Researcher: The target is the phosphate starvation-inducible protein PhoH from Acinetobacter: MTAAIRRTVAFPGISVERLKSMLGAYNGHLKQIEQRLDVNISHRGDSFYIDGELEAVERAEGLLQRLRMQKPNSLNKSVPIRLRFI

The starting design is a nanobody: EVQLAESGGGLVEPGGSLRLSCAASGRVDSNTELGWGRQAPGKQRELVATIASDGDANYVDSVKGRFTISRDNAKNTVYLQMNSLKPEDTAVYYCNAYDTSEDPDAPPSWGQGTQVTVSS

A model of the two together, with the target as the first chain:
Amino acid sequence: MTAAIRRTVAFPGISVERLKSMLGAYNGHLKQIEQRLDVNISHRGDSFYIDGELEAVERAEGLLQRLRMQKPNSLNKSVPIRLRFI
Amino acid sequence: EVQLAESGGGLVEPGGSLRLSCAASGRVDSNTELGWGRQAPGKQRELVATIASDGDANYVDSVKGRFTISRDNAKNTVYLQMNSLKPEDTAVYYCNAYDTSEDPDAPPSWGQGTQVTVSS
Repeated sequence: MTAAIRRTVAFPGISVERLKSMLGAYNGHLKQIEQRLDVNISHRGDSFYIDGELEAVERAEGLLQRLRMQKPNSLNKSVPIRLRFI
Repeated sequence: EVQLAESGGGLVEPGGSLRLSCAASGRVDSNTELGWGRQAPGKQRELVATIASDGDANYVDSVKGRFTISRDNAKNTVYLQMNSLKPEDTAVYYCNAYDTSEDPDAPPSWGQGTQVTVSS
């Protein structure tokens, strides 16, 4: 892998509460995605910027969209991001 | 692997209703989350609603109260009842299956899509 791409994933109209739940404490959910998939994720407002190899970026985008869908606190501690990690 | 076949799209006037159906076949079990996404012209595909095998449903805010996802596990079929349709709901709607029980990084499967057009 020698070329990185950047993909923007926007969630227009997302509430502050949903965004906080999605990120987890200290952006813990984003850090897990970055480590597992070898991508860099930054965010500003309701937009996320994912840098990495194409396949990894596509998987990360899918995980972000599913995190957005999960109810707050339904991400229990035994399965913190069930849809993307063991 | 999962095969997905959508049906039920069409042209409808604002305020109208449509019901989408998706037949899922192949490896579909209690670990498979089914759902619907949509892609409007010029926009990214977004998830709209998901439903777990136990019936637990989630929706994006823009469709809550208007759309209802349901699932018939005996038929491996997922439905999206869309009421009070608005022009901004116009999109290609895709059926979706997601299962990370064997591969935690598995991407979702998507169907071929069915067009929904809300226009007067």

How does it sit?

Modeller: The structures and binding effects here are computed, so treat them as plausible estimates rather than measurements. Numbering is sequential along each chain, not by an antibody scheme.

The nanobody lies against a largely helical surface. Its framework Leu47 rests on target Gln65, Arg66 and Met69. Glu33 in CDR1 forms a salt bridge with target Arg66, and Asp56 in CDR2 forms one with target Lys71. CDR3 reaches target residues including Arg36, Leu37, Arg59 and Arg66.

Researcher: What does Asp105 to Ser do in CDR3?

Modeller: The predicted effect is positive, and this design becomes the template. Serine gives up the salt bridge to target Arg36 but keeps the Leu37 contact and the backbone hydrogen bond to Arg59. It also touches target Leu63 and adds a hydrogen bond to Arg59, suggesting that a small polar group fits better. Elsewhere, binder Glu46 and Asp103 gain salt bridges to target Arg68 and Arg59, respectively.

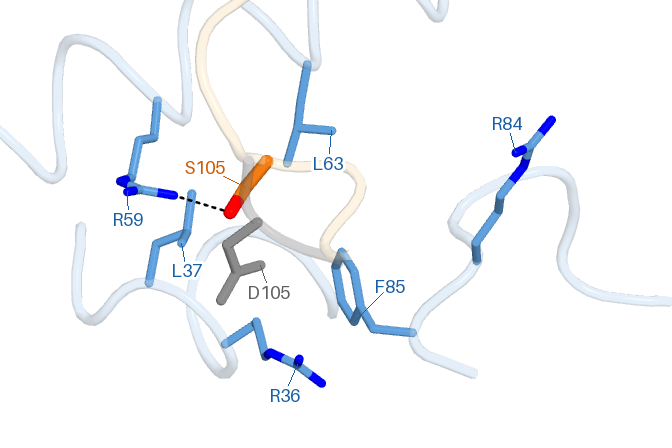
Asp105 to Ser, with the old side chain gray, the new one orange, and target residues including Arg36, Leu37, Arg59 and Leu63 blue. In every panel, a dashed line is a polar contact in that particular model; the discussion ignores those that don't recur across predictions.

Researcher: And Pro107 to Leu, in the same loop?

Modeller: The prediction is essentially level, so the template stays. Proline only grazes target Arg59, whereas leucine lies against Glu58 and Arg59. However, binder Ser105 loses a hydrogen bond to that arginine, which may cancel the gain.

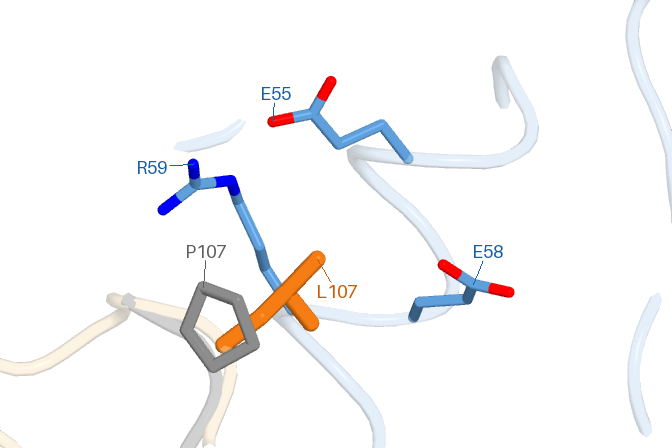
Pro107 to Leu beside target Glu55, Glu58 and Arg59.

Researcher: What about Tyr98 to Phe in CDR3?

Modeller: The predicted effect is neutral, and the mutation is not kept. Either ring rests against target Arg66, so the tyrosine hydroxyl seems to contribute little.

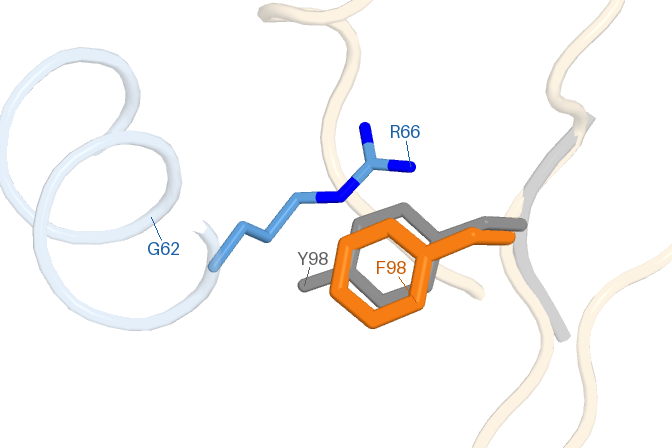
Tyr98 to Phe with target Gly62 and Arg66.

Researcher: How does Ala57 to Glu fare in CDR2?

Modeller: It comes out about even in the prediction, so alanine stays. Both residues hydrogen-bond to target Lys71 through the backbone, and the added carboxylate finds no salt bridge.

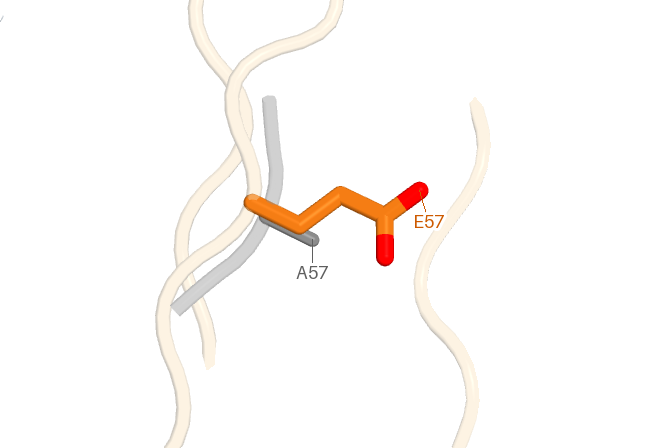
Ala57 to Glu, with no target residue close enough to draw.

Researcher: And its neighbour, Asp56 to Phe?

Modeller: That design falls far behind in the prediction and has no reliable placement on the target. Phenylalanine cannot replace the salt bridge to target Lys71, which suggests that this charge pair matters.

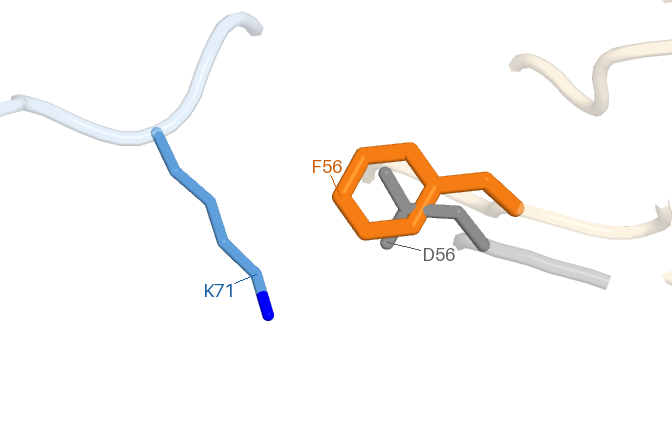
Asp56 to Phe with target Lys71.

Researcher: What happens with Pro104 to Asp in CDR3?

Modeller: There is little predicted change, and the template stands. The binder shifts, and this residue's backbone hydrogen bond moves from target Arg66 to Arg59. Binder Tyr98 gains contact with target Arg59 and Leu63, while binder Asp103 loses its salt bridge and Ser105 loses some contacts. It looks like an even trade.

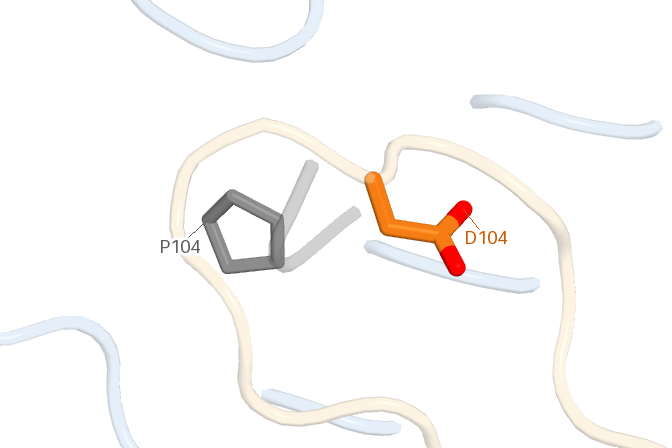
Pro104 to Asp, with the old binder laid onto the new pose and no target residue near enough to draw.

Researcher: What about Tyr98 to Lys?

Modeller: It comes out ahead in the prediction and joins Ser105 in the template. Like tyrosine, lysine lies against target Arg66, but it brings like charges together, and binder Pro104 loses its backbone hydrogen bond to that arginine. These contacts do not explain the improvement.

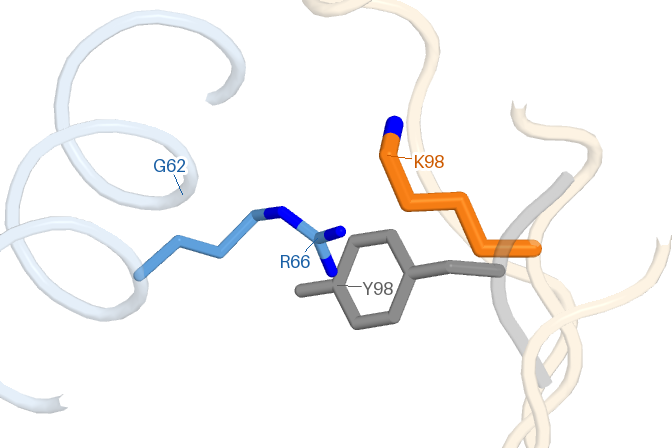
Tyr98 to Lys beside target Gly62 and Arg66.

Researcher: On that template, what does Pro104 to Ile do?

Modeller: The predicted effect is strongly negative, with no dependable pose. Proline only brushes target Leu63, Arg84 and Ile86, so its value may lie in shaping the loop, although aspartate is tolerated on the earlier template.

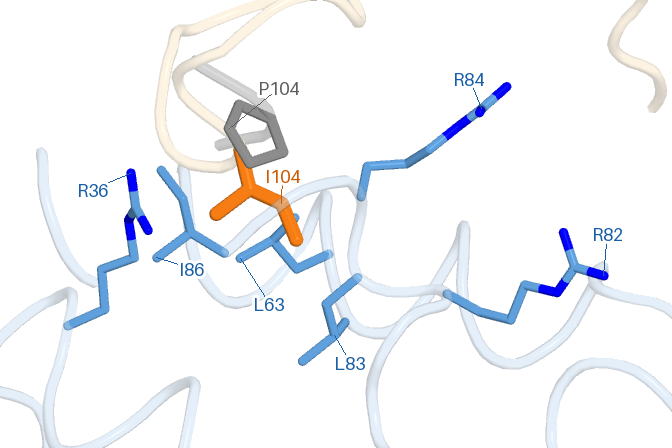
Pro104 to Ile amid target residues including Leu63, Arg84 and Ile86.

Researcher: And Ser105 to Glu?

Modeller: This comes out far behind in the prediction, and its position on the target is uncertain. Serine sits against target Leu37 and Leu63 while hydrogen-bonding to Arg59. A longer, charged side chain is probably hard to accommodate beside those leucines.

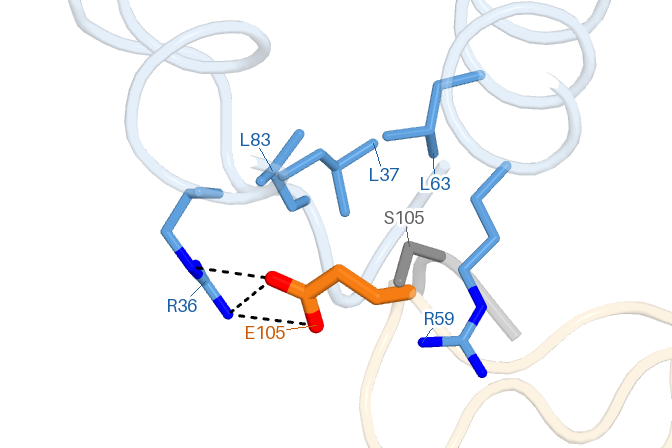
Ser105 to Glu near target Arg36, Leu37, Arg59 and Leu63.

Researcher: What does Asn58 to Trp do in CDR2?

Modeller: It has a large negative predicted effect. Asparagine nestles against target Met69 and Lys71, whereas tryptophan yields no trustworthy arrangement. Its double ring may simply need too much room.

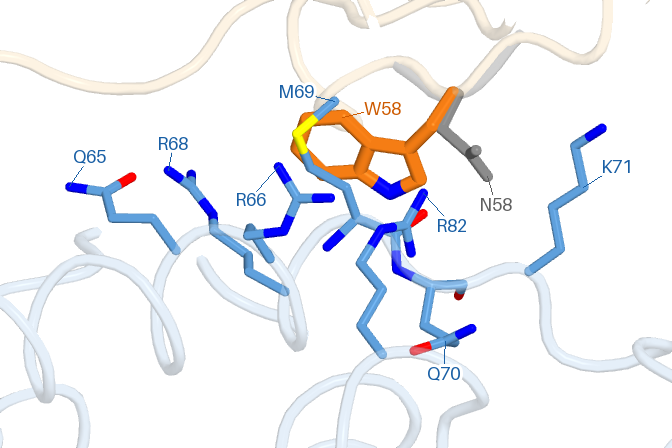
Asn58 to Trp, laid onto the earlier design's pose, with target residues including Arg66, Met69 and Lys71.

Researcher: How about Pro104 to Ala?

Modeller: The design comes out behind in the prediction. Of proline's light contacts, alanine retains only the one with target Ile86, and binder Gln44 loses its contact with target Val9. Since a small replacement also suffers, loop geometry may matter more here than size alone.

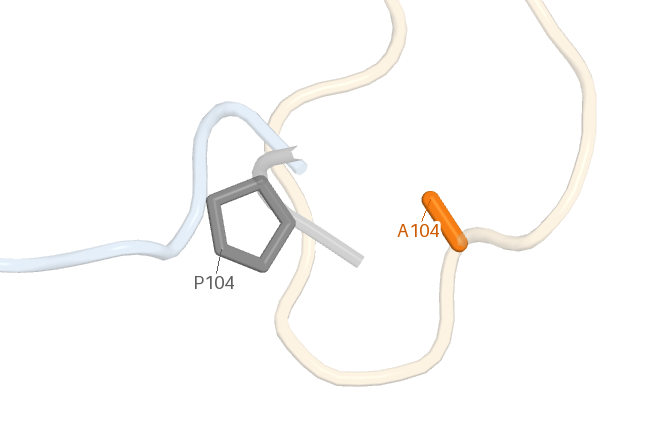
Pro104 to Ala, with the old binder laid onto the new pose and no target residue within drawing range.

Researcher: What is the result for Ser105 to Lys?

Modeller: The predicted effect is heavily negative, and no convincing pose emerges. A long, positive side chain replaces the hydroxyl near target Arg59, so both crowding and repulsion are plausible.

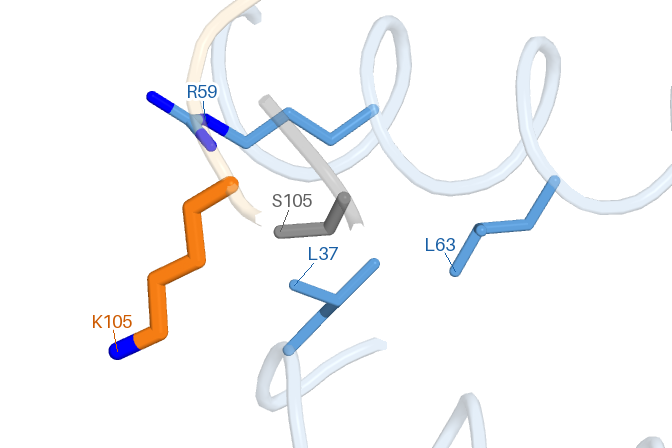
Ser105 to Lys, laid onto the earlier design's pose, with target Leu37, Arg59 and Leu63.

Researcher: And Ser105 to Val?

Modeller: Valine lands far behind in the prediction too, without a reliable pose. It is fairly small and might seem suited to the target's leucines, but it is branched and has no hydroxyl. The site appears to need serine's slimness, its hydrogen bonding, or both.

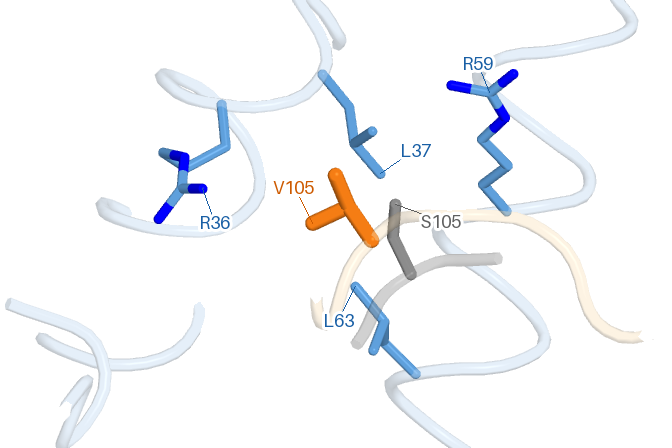
Ser105 to Val with target Arg36, Leu37, Arg59 and Leu63.

Researcher: What about Ser105 to Trp?

Modeller: The predicted effect is strongly negative, so serine stays. Tryptophan spreads across target Gln32, Ile33, Arg36, Leu37 and Leu63 but loses the hydrogen bonds to Arg59. Binder Asp103 gains a salt bridge to target Arg36, yet framework Gln44 and Glu46 lose their holds on target Val9, Ala10 and Arg68. Broader local contact apparently cannot repay those losses.

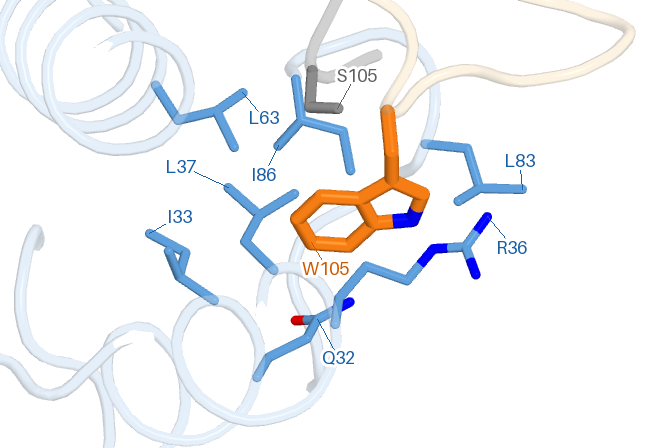
Ser105 to Trp among target residues including Gln32, Ile33, Arg36, Leu37 and Leu63.

Researcher: How does Thr50 to Tyr do in CDR2?

Modeller: It roughly ties in the prediction and is not carried forward. Tyrosine keeps threonine's contact with target Met69 and also reaches Arg66, but binder Asn58 loses touch with that methionine, perhaps offsetting the addition.

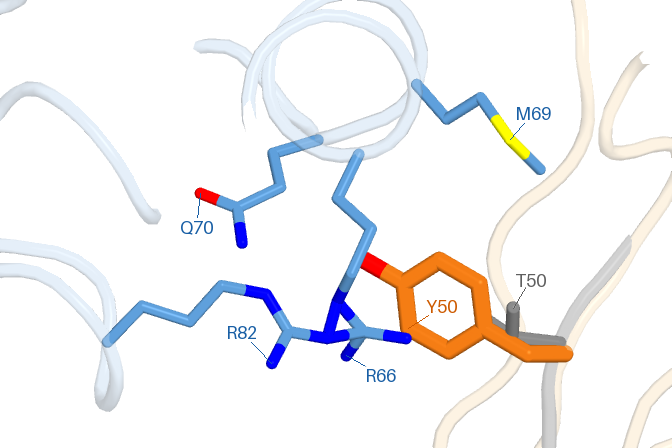
Thr50 to Tyr with target Arg66, Met69, Gln70 and Arg82.

Researcher: What does Pro107 to Leu do on the current template?

Modeller: Here the predicted effect is positive, and leucine enters the template. It again replaces a glancing contact with target Arg59 by fuller contact with Glu58 and Arg59, presumably along their hydrocarbon portions. With binder Lys98 present, Ser105 keeps its hydrogen bond this time, which may explain why the same mutation fares differently.

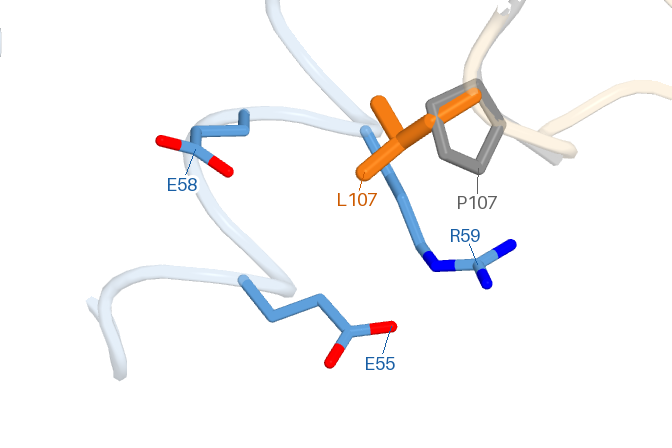
Pro107 to Leu with target Glu55, Glu58 and Arg59.

Researcher: And next to it, Ala106 to Tyr?

Modeller: That comes out far behind in the prediction. Both residues merely skim target Arg59, and binder Val60 even gains contact with target Met69. The contacts leave the drop unexplained.

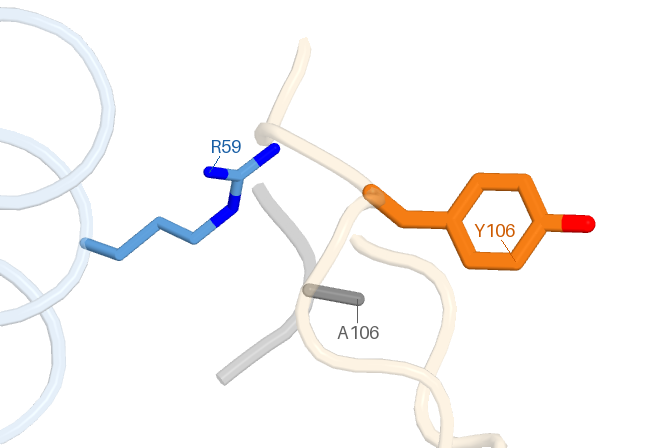
Ala106 to Tyr beside target Arg59.

Researcher: What about Ala57 to Tyr?

Modeller: The prediction hardly moves, and the template is unchanged. The backbone hydrogen bond to target Lys71 persists, and both the new ring and binder Asn58 gain contact with that lysine, to no evident benefit.

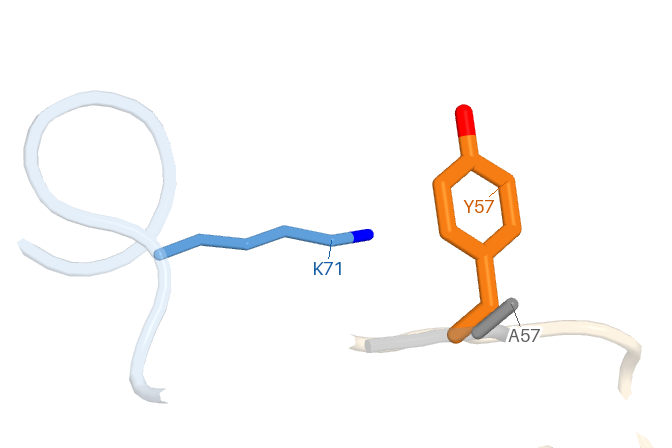
Ala57 to Tyr beside target Lys71.

Researcher: What does Asp103 to Val do in CDR3?

Modeller: Its predicted effect is negative, so aspartate stays. The salt bridge to target Arg59 gives way to a faint contact with Arg84. The binder shifts, and despite some new contacts elsewhere, its Ser105 loses target Leu37, Leu63 and a hydrogen bond to Arg59. The charge pair probably helps position the loop.

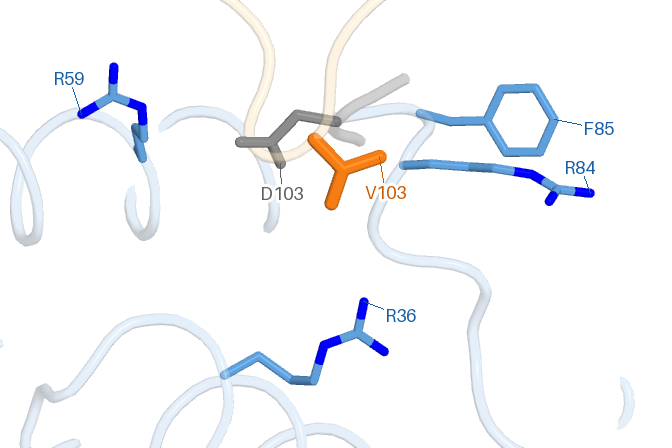
Asp103 to Val with target Arg36, Arg59, Arg84 and Phe85.

Researcher: Which design is best overall?

Modeller: The one combining Asp105 to Ser, Tyr98 to Lys and Pro107 to Leu. It comes out far ahead of the start in the prediction, with moderate confidence in the modelled interface.

Its sequence is: EVQLAESGGGLVEPGGSLRLSCAASGRVDSNTELGWGRQAPGKQRELVATIASDGDANYVDSVKGRFTISRDNAKNTVYLQMNSLKPEDTAVYYCNAKDTSEDPSALPSWGQGTQVTVSS

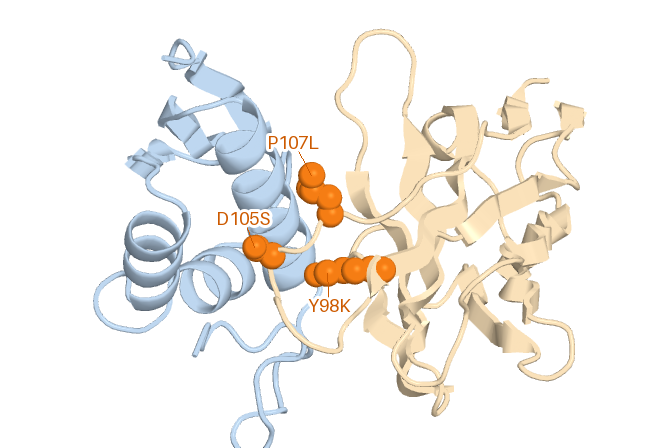
The whole final complex, with the target pale blue, the binder pale orange, and side chains that differ from the start as orange spheres.

Researcher: What does this target want from a binder?

Modeller: The predictions favor acidic partners for much of its basic surface. Binder Asp56 pairs with target Lys71 and binder Asp103 with target Arg59, and a hydrophobic replacement sets each back. Binder Glu33, Glu46 and Asp61 pair with target Arg66, Arg68 and Arg18, while framework Gln44, Arg45 and Leu47 add hydrogen bonds and packing, though none of these is probed by mutation.

In CDR3, the predictions favor small, polar Ser105, with Pro104 and Ala106 around it. Lys98 is preferred despite its charge, and hydrophobic Leu107 helps once Lys98 is present. Avoid long, branched or charged side chains at binder position 105, and large aromatics at 56, 58 and 106. Binder positions 50 and 57 tolerate larger residues, but extra contact there brings no predicted gain.